# Fitting a minibinder to the UPF0102 protein DRQ33_04895

The site on the bacterial UPF0102 protein DRQ33_04895 poses a problem of mixed chemistry. An exposed strand offers backbone hydrogen bonds amid nonpolar side chains, but aspartate-rich loops and a helix bearing both charges lie close by. A binder has to bury the nonpolar surface without stranding those charges. Nothing here is measured in the lab: every structure is modelled, and every effect is judged from the predicted interface.

Target sequence: MSIDKKRPGRQGENMAVKYLTERGYKISHRNWYCRWGELDIIAISPDDVLVFVEVKSGRSKKFGEPVEWITHTKREHLLESARQFILENQIDDVPLRFDVITIDLASGKIKHFINAFGAD

Starting binder, 91 residues: MEKKLTLKEMVKILKNIIKKLKNIKNKKLKEIRKKLKIAYKFFKKLKKKGKSLTLKEYEKEFKKIFGGNVKIEKRRGIIIKLPGFTFIVRR

Here is the predicted structure of the unmutated complex.
Amino acid sequence: MSIDKKRPGRQGENMAVKYLTERGYKISHRNWYCRWGELDIIAISPDDVLVFVEVKSGRSKKFGEPVEWITHTKREHLLESARQFILENQIDDVPLRFDVITIDLASGKIKHFINAFGAD
Amino acid sequence: MEKKLTLKEMVKILKNIIKKLKNIKNKKLKEIRKKLKIAYKFFKKLKKKGKSLTLKEYEKEFKKIFGGNVKIEKRRGIIIKLPGFTFIVRR
């Protein structure tokens, strides 16, 4: 498959999937879409936690912390999307969390922010 | 216009979550389960004559038990955000 015209977001997402699977995560869904938005990666952690992973990638020379750029509105959309996923798959009452993975495409450096926006 | 939840409903929600966590091996989730049992026992001891507490009143009691930020939201169900983990409950 050499038709890779979906580069920078797709490349980062593929790298995030590989990163997670190497660490024992089971990928359940990718690019799951609903009326409130998209869930980039939905996975089960090695500890059986349902994890919604937001992926951010790009070429950066700066060492910022992208997790601080997730707005209230984006958090709300992610939460509503997760609620819809849970409803459609009939998996209420399970522990879940939201993670962020950032990928610097120039260096290949990957950072994984576990539970990036919880109650705090 | 303040959102409320009856003690009977909260006790049932906690009972269900505690049951779902019964076989979890994650150490932090086991600790969460213990604290949920404390909350369950506390709310179960209160009178159950259909009494309701506001979501903020529930948050206050949860914060005493969990020691961190707690957020409870009511929409088309209940969302309970605890330190480290979230539970989404339909009903």

All mutations are in the binder. Each mutant is built on the best design so far, called the reference, and compared with it.

## Gly77Ile and Leu82Ala

Binder Gly77, in a loop, grazes target Arg83, while Leu82, in strand 4, has no lasting target contact. With Gly77Ile and Leu82Ala applied, predicted binding is greatly reduced, and both are discarded. The model cannot place this mutant reliably, so contacts offer no explanation. Stiffening the loop or removing bulk from the strand might disturb the binder's own fold.

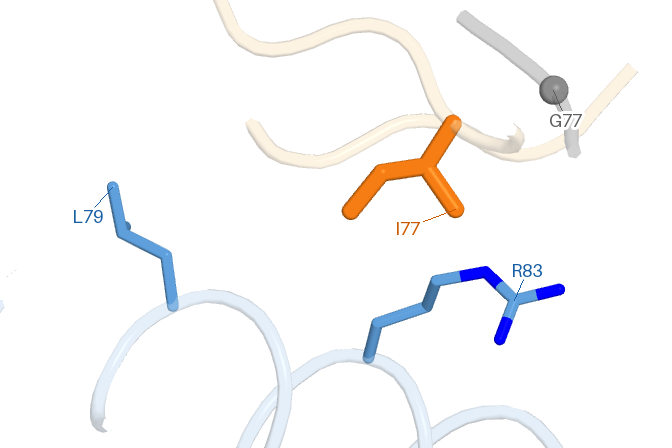
Gly77Ile near target Leu79 and Arg83, with the old side chain gray, the new one orange and target residues blue, as in all the close-ups. The close-ups each come from a single predicted structure, whose polar contacts are dashed; the discussion ignores those that don't recur across predictions.

## Asn26Tyr and Phe87Ile

Binder Asn26, in a loop, rests against target Asp47, and Phe87, in strand 5, covers target Val94 and Pro95. Bearing Asn26Tyr and Phe87Ile, the binder is predicted to bind less strongly, so the reference stands.

Tyr26 reaches target Asp47 and Asp48, but Ile87 leaves the nonpolar pair for target Asp93, and binder Phe85 loses target Val49. Binder Lys20 gains salt bridges to target Asp92 and Asp93, which seem not to repay the lost packing.

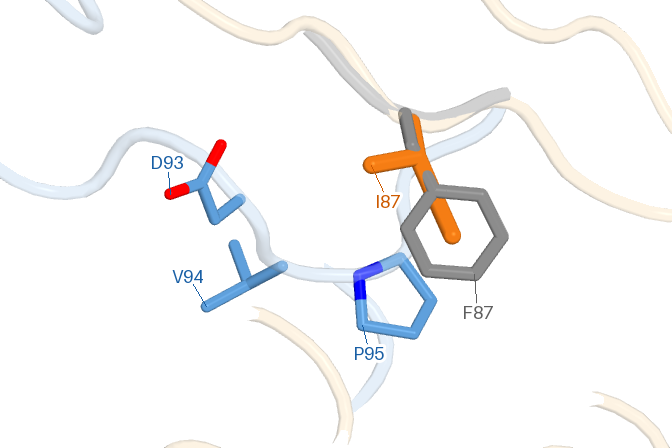
Phe87Ile with target Asp93, Val94 and Pro95.

## Lys20Arg and Phe85Trp

Binder Lys20, in helix 1, hydrogen-bonds to the backbone of target Asp92 and leans on Asp93. Binder Phe85, in strand 5, touches target Val49. Owing to Lys20Arg and Phe85Trp, the modelled complex weakens sharply, and neither is kept. No trustworthy pose emerges. Both mutations preserve chemical character but add bulk, so crowding is possible, though unproven.

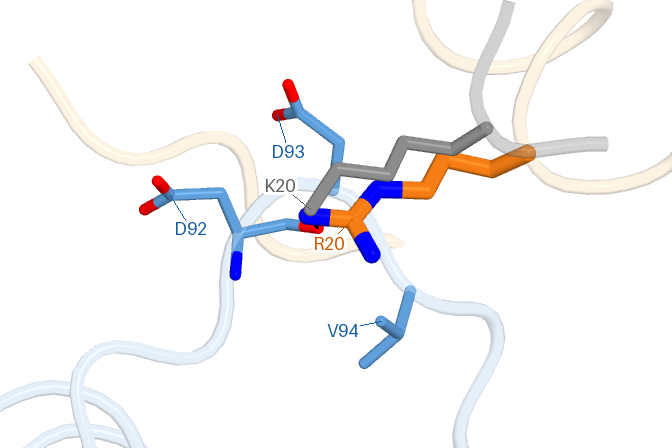
Lys20Arg with target Asp92, Asp93 and Val94.

## Lys81Tyr and Ile88Phe

Binder Lys81, in strand 4, touches target Ala119. Ile88, just past strand 5, nestles against target Arg83, Ile86 and Leu96 and makes a backbone hydrogen bond with Asp93. Carrying Lys81Tyr and Ile88Phe, the binder improves on the reference in predicted binding and replaces it.

Phe88 keeps the old contacts and adds target Ala82 and Phe98, reaching further between helix and strand. Tyr81 lies over target Gly118 and Ala119 and hydrogen-bonds to target Arg75, which also gains a salt bridge from binder Glu73. Binder Ile79 comes away from the target helix. Both rings plausibly bury more surface, but their contributions cannot be separated.

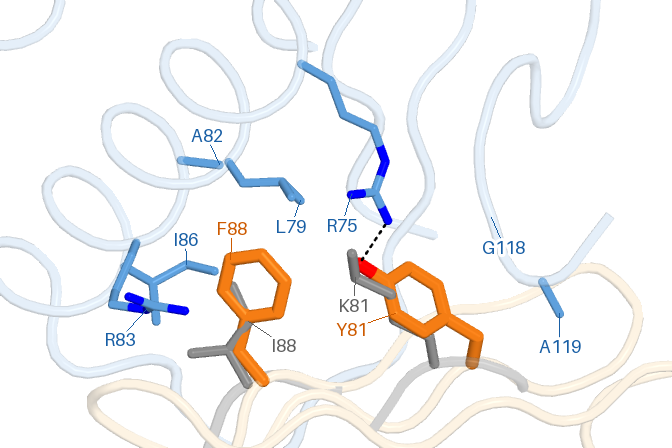
Ile88Phe and Lys81Tyr with target Arg75, Leu79, Ala82, Arg83, Ile86, Gly118 and Ala119.

## Thr86Ile

Binder Thr86, in strand 5, pairs its backbone with target Leu96 and touches that side chain. With Thr86Ile applied, predicted binding is enhanced, and this mutant becomes the reference.

Ile86 retains both interactions and reaches target Phe98, which binder Phe88 gives up. Binder Lys25 and Asn26 gain contacts with target Asp47 and Val49, respectively, while the Glu73 salt bridge disappears. Isoleucine keeps the β-branching that suits a strand and trades a hydroxyl for hydrocarbon, probably a better match for these nonpolar neighbours.

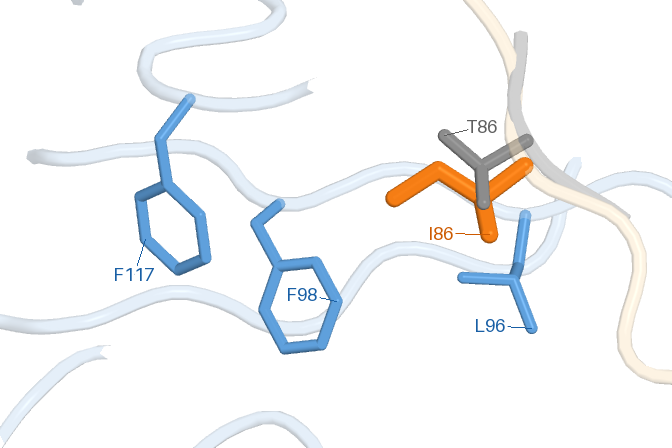
Thr86Ile with target Leu96, Phe98 and Phe117.

## Ile24Leu and Phe87His

Binder Ile24, in a loop, only brushes target Asp47 and Asp48, while Phe87 sits on target Val94 and Pro95. Bearing Ile24Leu and Phe87His, the binder is expected to bind far less strongly, and both are dropped. The pose is too uncertain to interpret. A smaller, polar ring may suit the nonpolar patch poorly, although Leu24 could also be responsible.

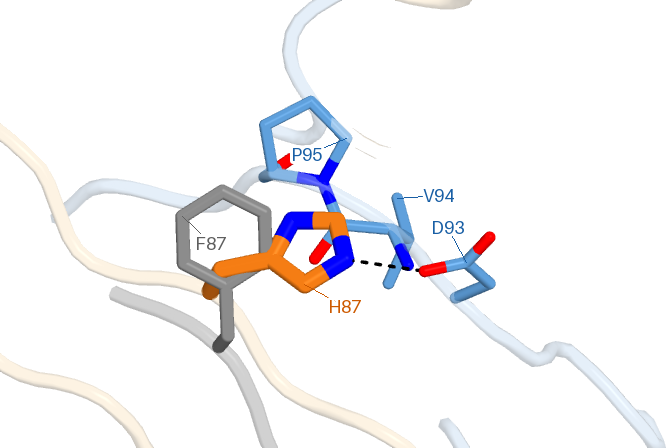
Phe87His with target Asp93, Val94 and Pro95.

## Asn26Asp and Gly84Gln

Binder Asn26 now hydrogen-bonds to target Asp47 and touches Val49. Gly84, in the loop before strand 5, skims target Leu96, Arg97 and Asn115. Owing to Asn26Asp and Gly84Gln, the predicted complex weakens greatly, leaving the reference in place.

Asp26 loses the hydrogen bond and the valine contact, and sets its carboxylate beside that of target Asp47, making repulsion a likely cost. Gln84 gains no firm contact and may strain a turn that favors glycine.

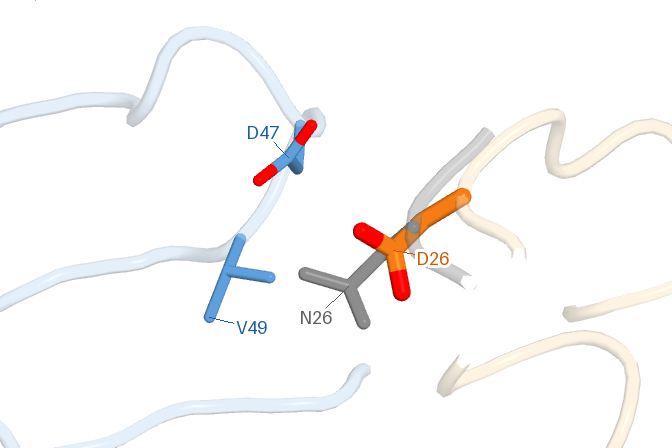
Asn26Asp with target Asp47 and Val49.

## Phe42Ile and Phe87Tyr

Binder Phe42, in helix 2, makes no persistent target contact, whereas Phe87 lies across target Val94 and Pro95. Carrying Phe42Ile and Phe87Tyr, the binder is severely impaired in predicted binding, and the pair is set aside.

Tyr87 keeps the same partners and Ile42 has none, so the mutated residues' contacts explain little. Elsewhere, binder Lys25, Asn26 and Lys71 lose target Asp47, Val49 and Ala119, respectively. The added hydroxyl, or altered packing within the binder, may shift the fit.

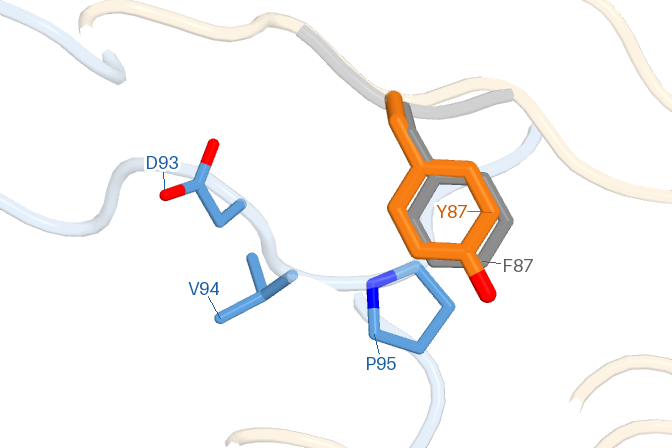
Phe87Tyr with target Asp93, Val94 and Pro95.

## Ile79Tyr and Phe87Ile

Binder Ile79, in strand 4, is only in glancing contact with target Arg83, and Phe87 still covers target Val94 and Pro95. With Ile79Tyr and Phe87Ile applied, computed binding falls steeply, and neither goes forward.

Tyr79 adds no contact, and Ile87 scarcely reaches target Val94. Binder Leu29 also leaves target Pro95, though Phe85 moves onto it. Both Ile87 mutants lose this residue's hold on the proline, suggesting that the flat ring matters, although each has a second mutation.

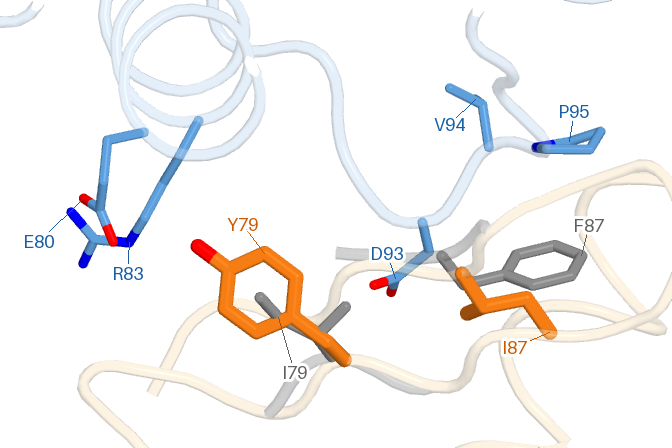
Phe87Ile and Ile79Tyr with target Glu80, Arg83, Asp93, Val94 and Pro95.

## Arg90Lys

Binder Arg90, in the C-terminal tail, lies against target Asp92. Bearing Arg90Lys, the binder is predicted to bind with about the same strength, so arginine stays. Lys90 keeps the contact and adds a hydrogen bond to target Asp93 through the backbone. Either long cation apparently suits this acidic loop.

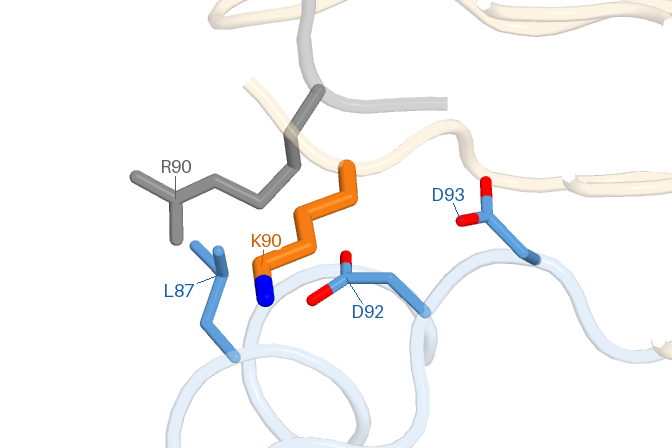
Arg90Lys with target Leu87, Asp92 and Asp93.

## Lys25Asp and Phe88Tyr

Binder Lys25, in a loop, touches target Asp47. Phe88 sits among target Leu79, Ala82, Arg83, Ile86 and Leu96, with its backbone bonded to Asp93. Owing to Lys25Asp and Phe88Tyr, the modelled complex is much weaker, and both are rejected.

Asp25 loses contact with the target. Tyr88 keeps the backbone bond but loses target Leu79, Ala82 and Leu96. Its hydroxyl may be costly to bury in this pocket, and reversing a charge near the acidic loop could add to the penalty.

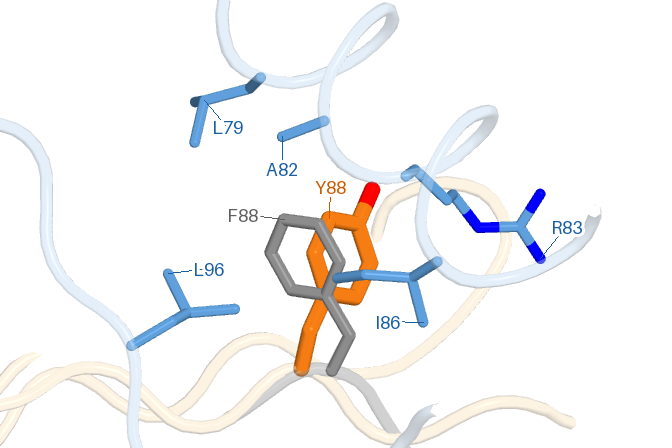
Phe88Tyr with target Leu79, Ala82, Arg83, Ile86 and Leu96.

## Asn26Leu and Leu29Ile

Binder Asn26 holds target Asp47 by a hydrogen bond and touches Val49, while Leu29, in helix 2, meets target Pro95. Carrying Asn26Leu and Leu29Ile, the binder falls far below the reference in predicted binding and is not retained.

Ile29 still meets the proline. Leu26 touches the aspartate but cannot hydrogen-bond through its side chain, and binder Lys25 loses its contact there. Hydrocarbon is probably a poor neighbour for this carboxylate, though β-branching at 29 might also unsettle the helix.

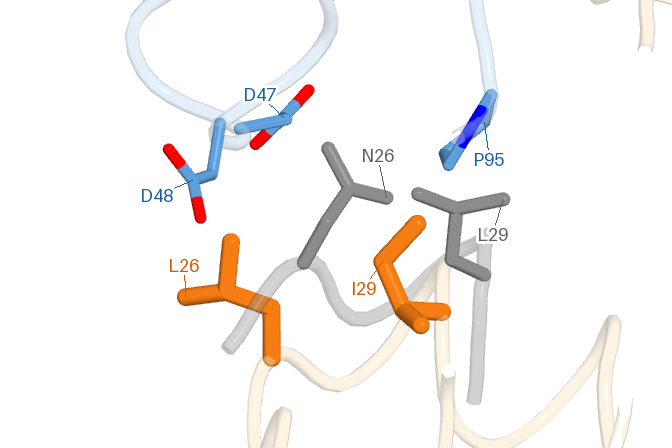
Asn26Leu and Leu29Ile with target Asp47, Asp48 and Pro95, the old binder being superposed on the new pose.

## Arg76Tyr

Binder Arg76, in a loop, lies against target Arg83 despite their like charges. With Arg76Tyr applied, predicted binding is essentially maintained, and the reference is unchanged. Tyr76 keeps the contact without the charge, but binder Phe88 loses target Leu79 and binder Arg75 loses a hydrogen bond to target Arg83. Any relief from repulsion may be offset by such losses.

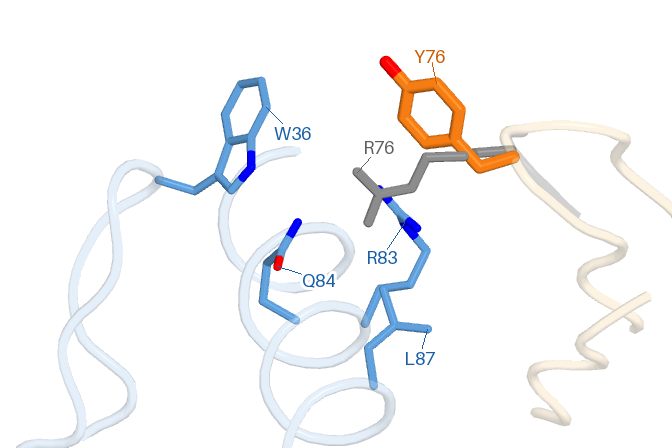
Arg76Tyr with target Trp36, Arg83, Gln84 and Leu87.

## Arg75Lys and Arg76Asn

Binder Arg75 forms salt bridges with target Glu76 and Glu80 and a hydrogen bond to Arg83 involving backbone. Its loop neighbour Arg76 rests on that same target arginine. Bearing Arg75Lys and Arg76Asn, the binder is expected to bind about as strongly as before, and neither is adopted. Lys75 retains only the Glu76 bridge, and Asn76 hardly reaches the target. These particular arginine contacts seem dispensable.

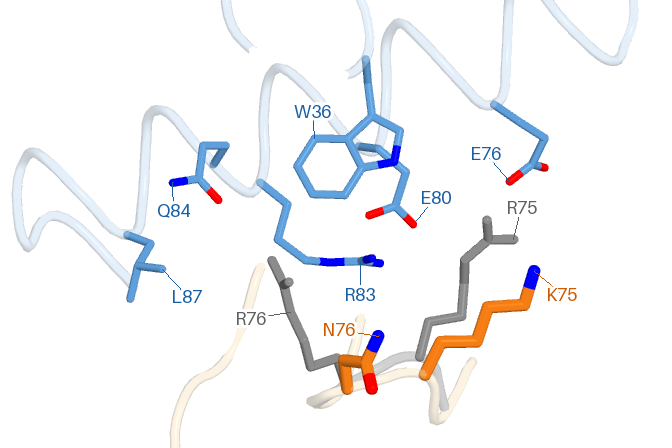
Arg75Lys and Arg76Asn with target Trp36, Glu76, Glu80, Arg83, Gln84 and Leu87.

## Arg75Met and Val89Phe

Binder Arg75 bridges target Glu76 and Glu80, while Val89, in the tail, grazes target Asp93. Owing to Arg75Met and Val89Phe, the predicted complex weakens, so the reference holds.

Met75 touches target Glu80 but forms no salt bridge, and Phe89 presses against target Asp93. Since lysine is tolerated at 75, losing the charge is a plausible cause, as is putting a nonpolar ring against an aspartate.

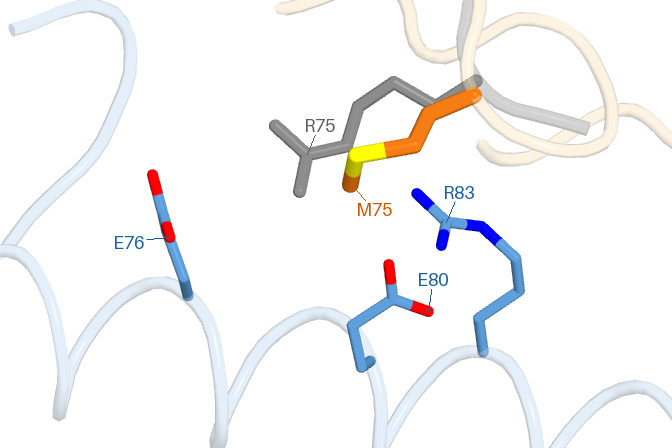
Arg75Met with target Glu76, Glu80 and Arg83.

## Arg91Lys

Arg91, the binder's last residue, has no stable target partner. Carrying Arg91Lys, the binder is roughly level with the reference in predicted binding, and the mutation is not kept. Lys91 finds no partner either, as one might expect of an exposed terminus.

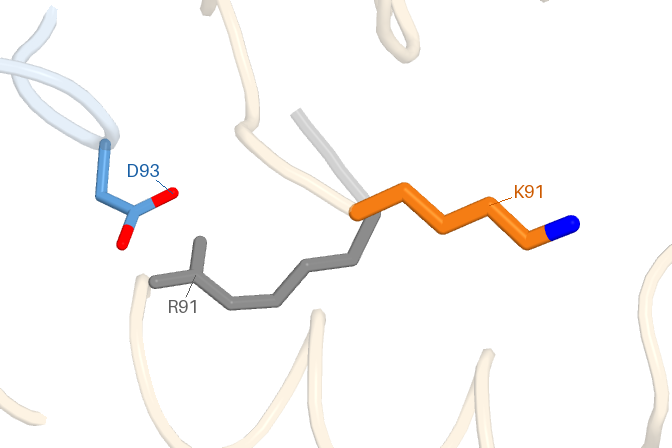
Arg91Lys near target Asp93.

## Val89Pro and Arg91Ala

Binder Val89 brushes target Asp93, and Arg91 has no sustained contact. With Val89Pro and Arg91Ala applied, predicted binding is enhanced, and both are carried forward.

Pro89 only skims target Asp92 and Asp93, and Ala91 stays unengaged, so their own contacts do not explain the gain. Between them, binder Arg90 gains a hydrogen bond to target Asp93 through the backbone. Proline may preorganize the tail, but that bond also appears with Arg90Lys without benefit, and Ala91 may contribute.

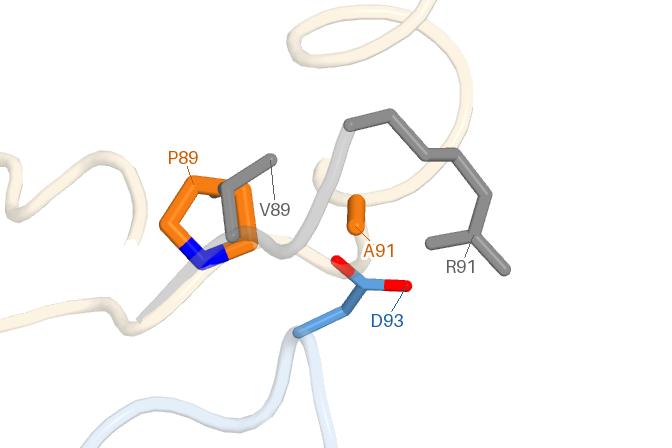
Val89Pro and Arg91Ala near target Asp93.

## The resulting design

The best design combines Lys81Tyr, Thr86Ile, Ile88Phe, Val89Pro and Arg91Ala. It is predicted to bind far better than the starting binder, with a confidently modelled interface.

Final sequence: MEKKLTLKEMVKILKNIIKKLKNIKNKKLKEIRKKLKIAYKFFKKLKKKGKSLTLKEYEKEFKKIFGGNVKIEKRRGIIIYLPGFIFFPRA

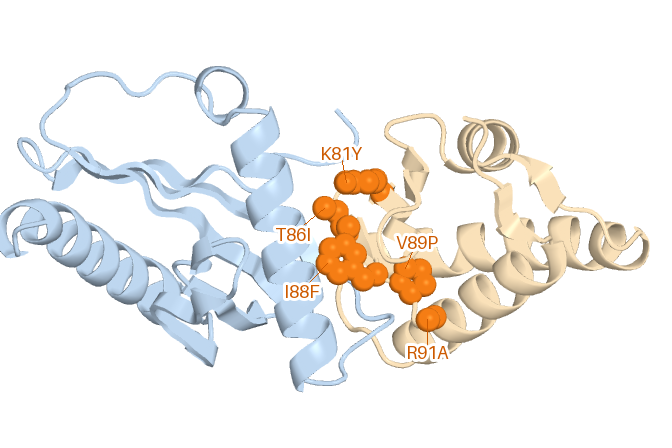
The whole final complex, with the target pale blue, the binder pale orange and side chains that differ from the start as orange spheres.

## What this target wants

The predictions favor an interface built on binder residues 85 to 88, with backbone bonds from 86 to target Leu96 and from 88 to target Asp93. The side chains here should be nonpolar: phenylalanine at 85 against target Val49, isoleucine at 86 against Leu96 and Phe98, phenylalanine at 87 over Val94 and Pro95, and phenylalanine at 88 between the target's helix and strand. Binder Leu21 and Leu29 help cover target Pro95, and tyrosine at 81 suits target Gly118 and Ala119.

At the rim, the models favor lysine at binder position 20, asparagine at 26 to hydrogen-bond with target Asp47, a cation at 75 facing target Glu76, and proline at 89 together with alanine at 91. Position 76 is permissive, and 90 accepts arginine or lysine.

They argue against acidic residues near target Asp47, replacing binder Phe87, adding a hydroxyl at 88, and substituting the glycines at 77 and 84. These cautions come from double mutants, so they are less certain than the predicted benefit of isoleucine at 86, which is tested alone.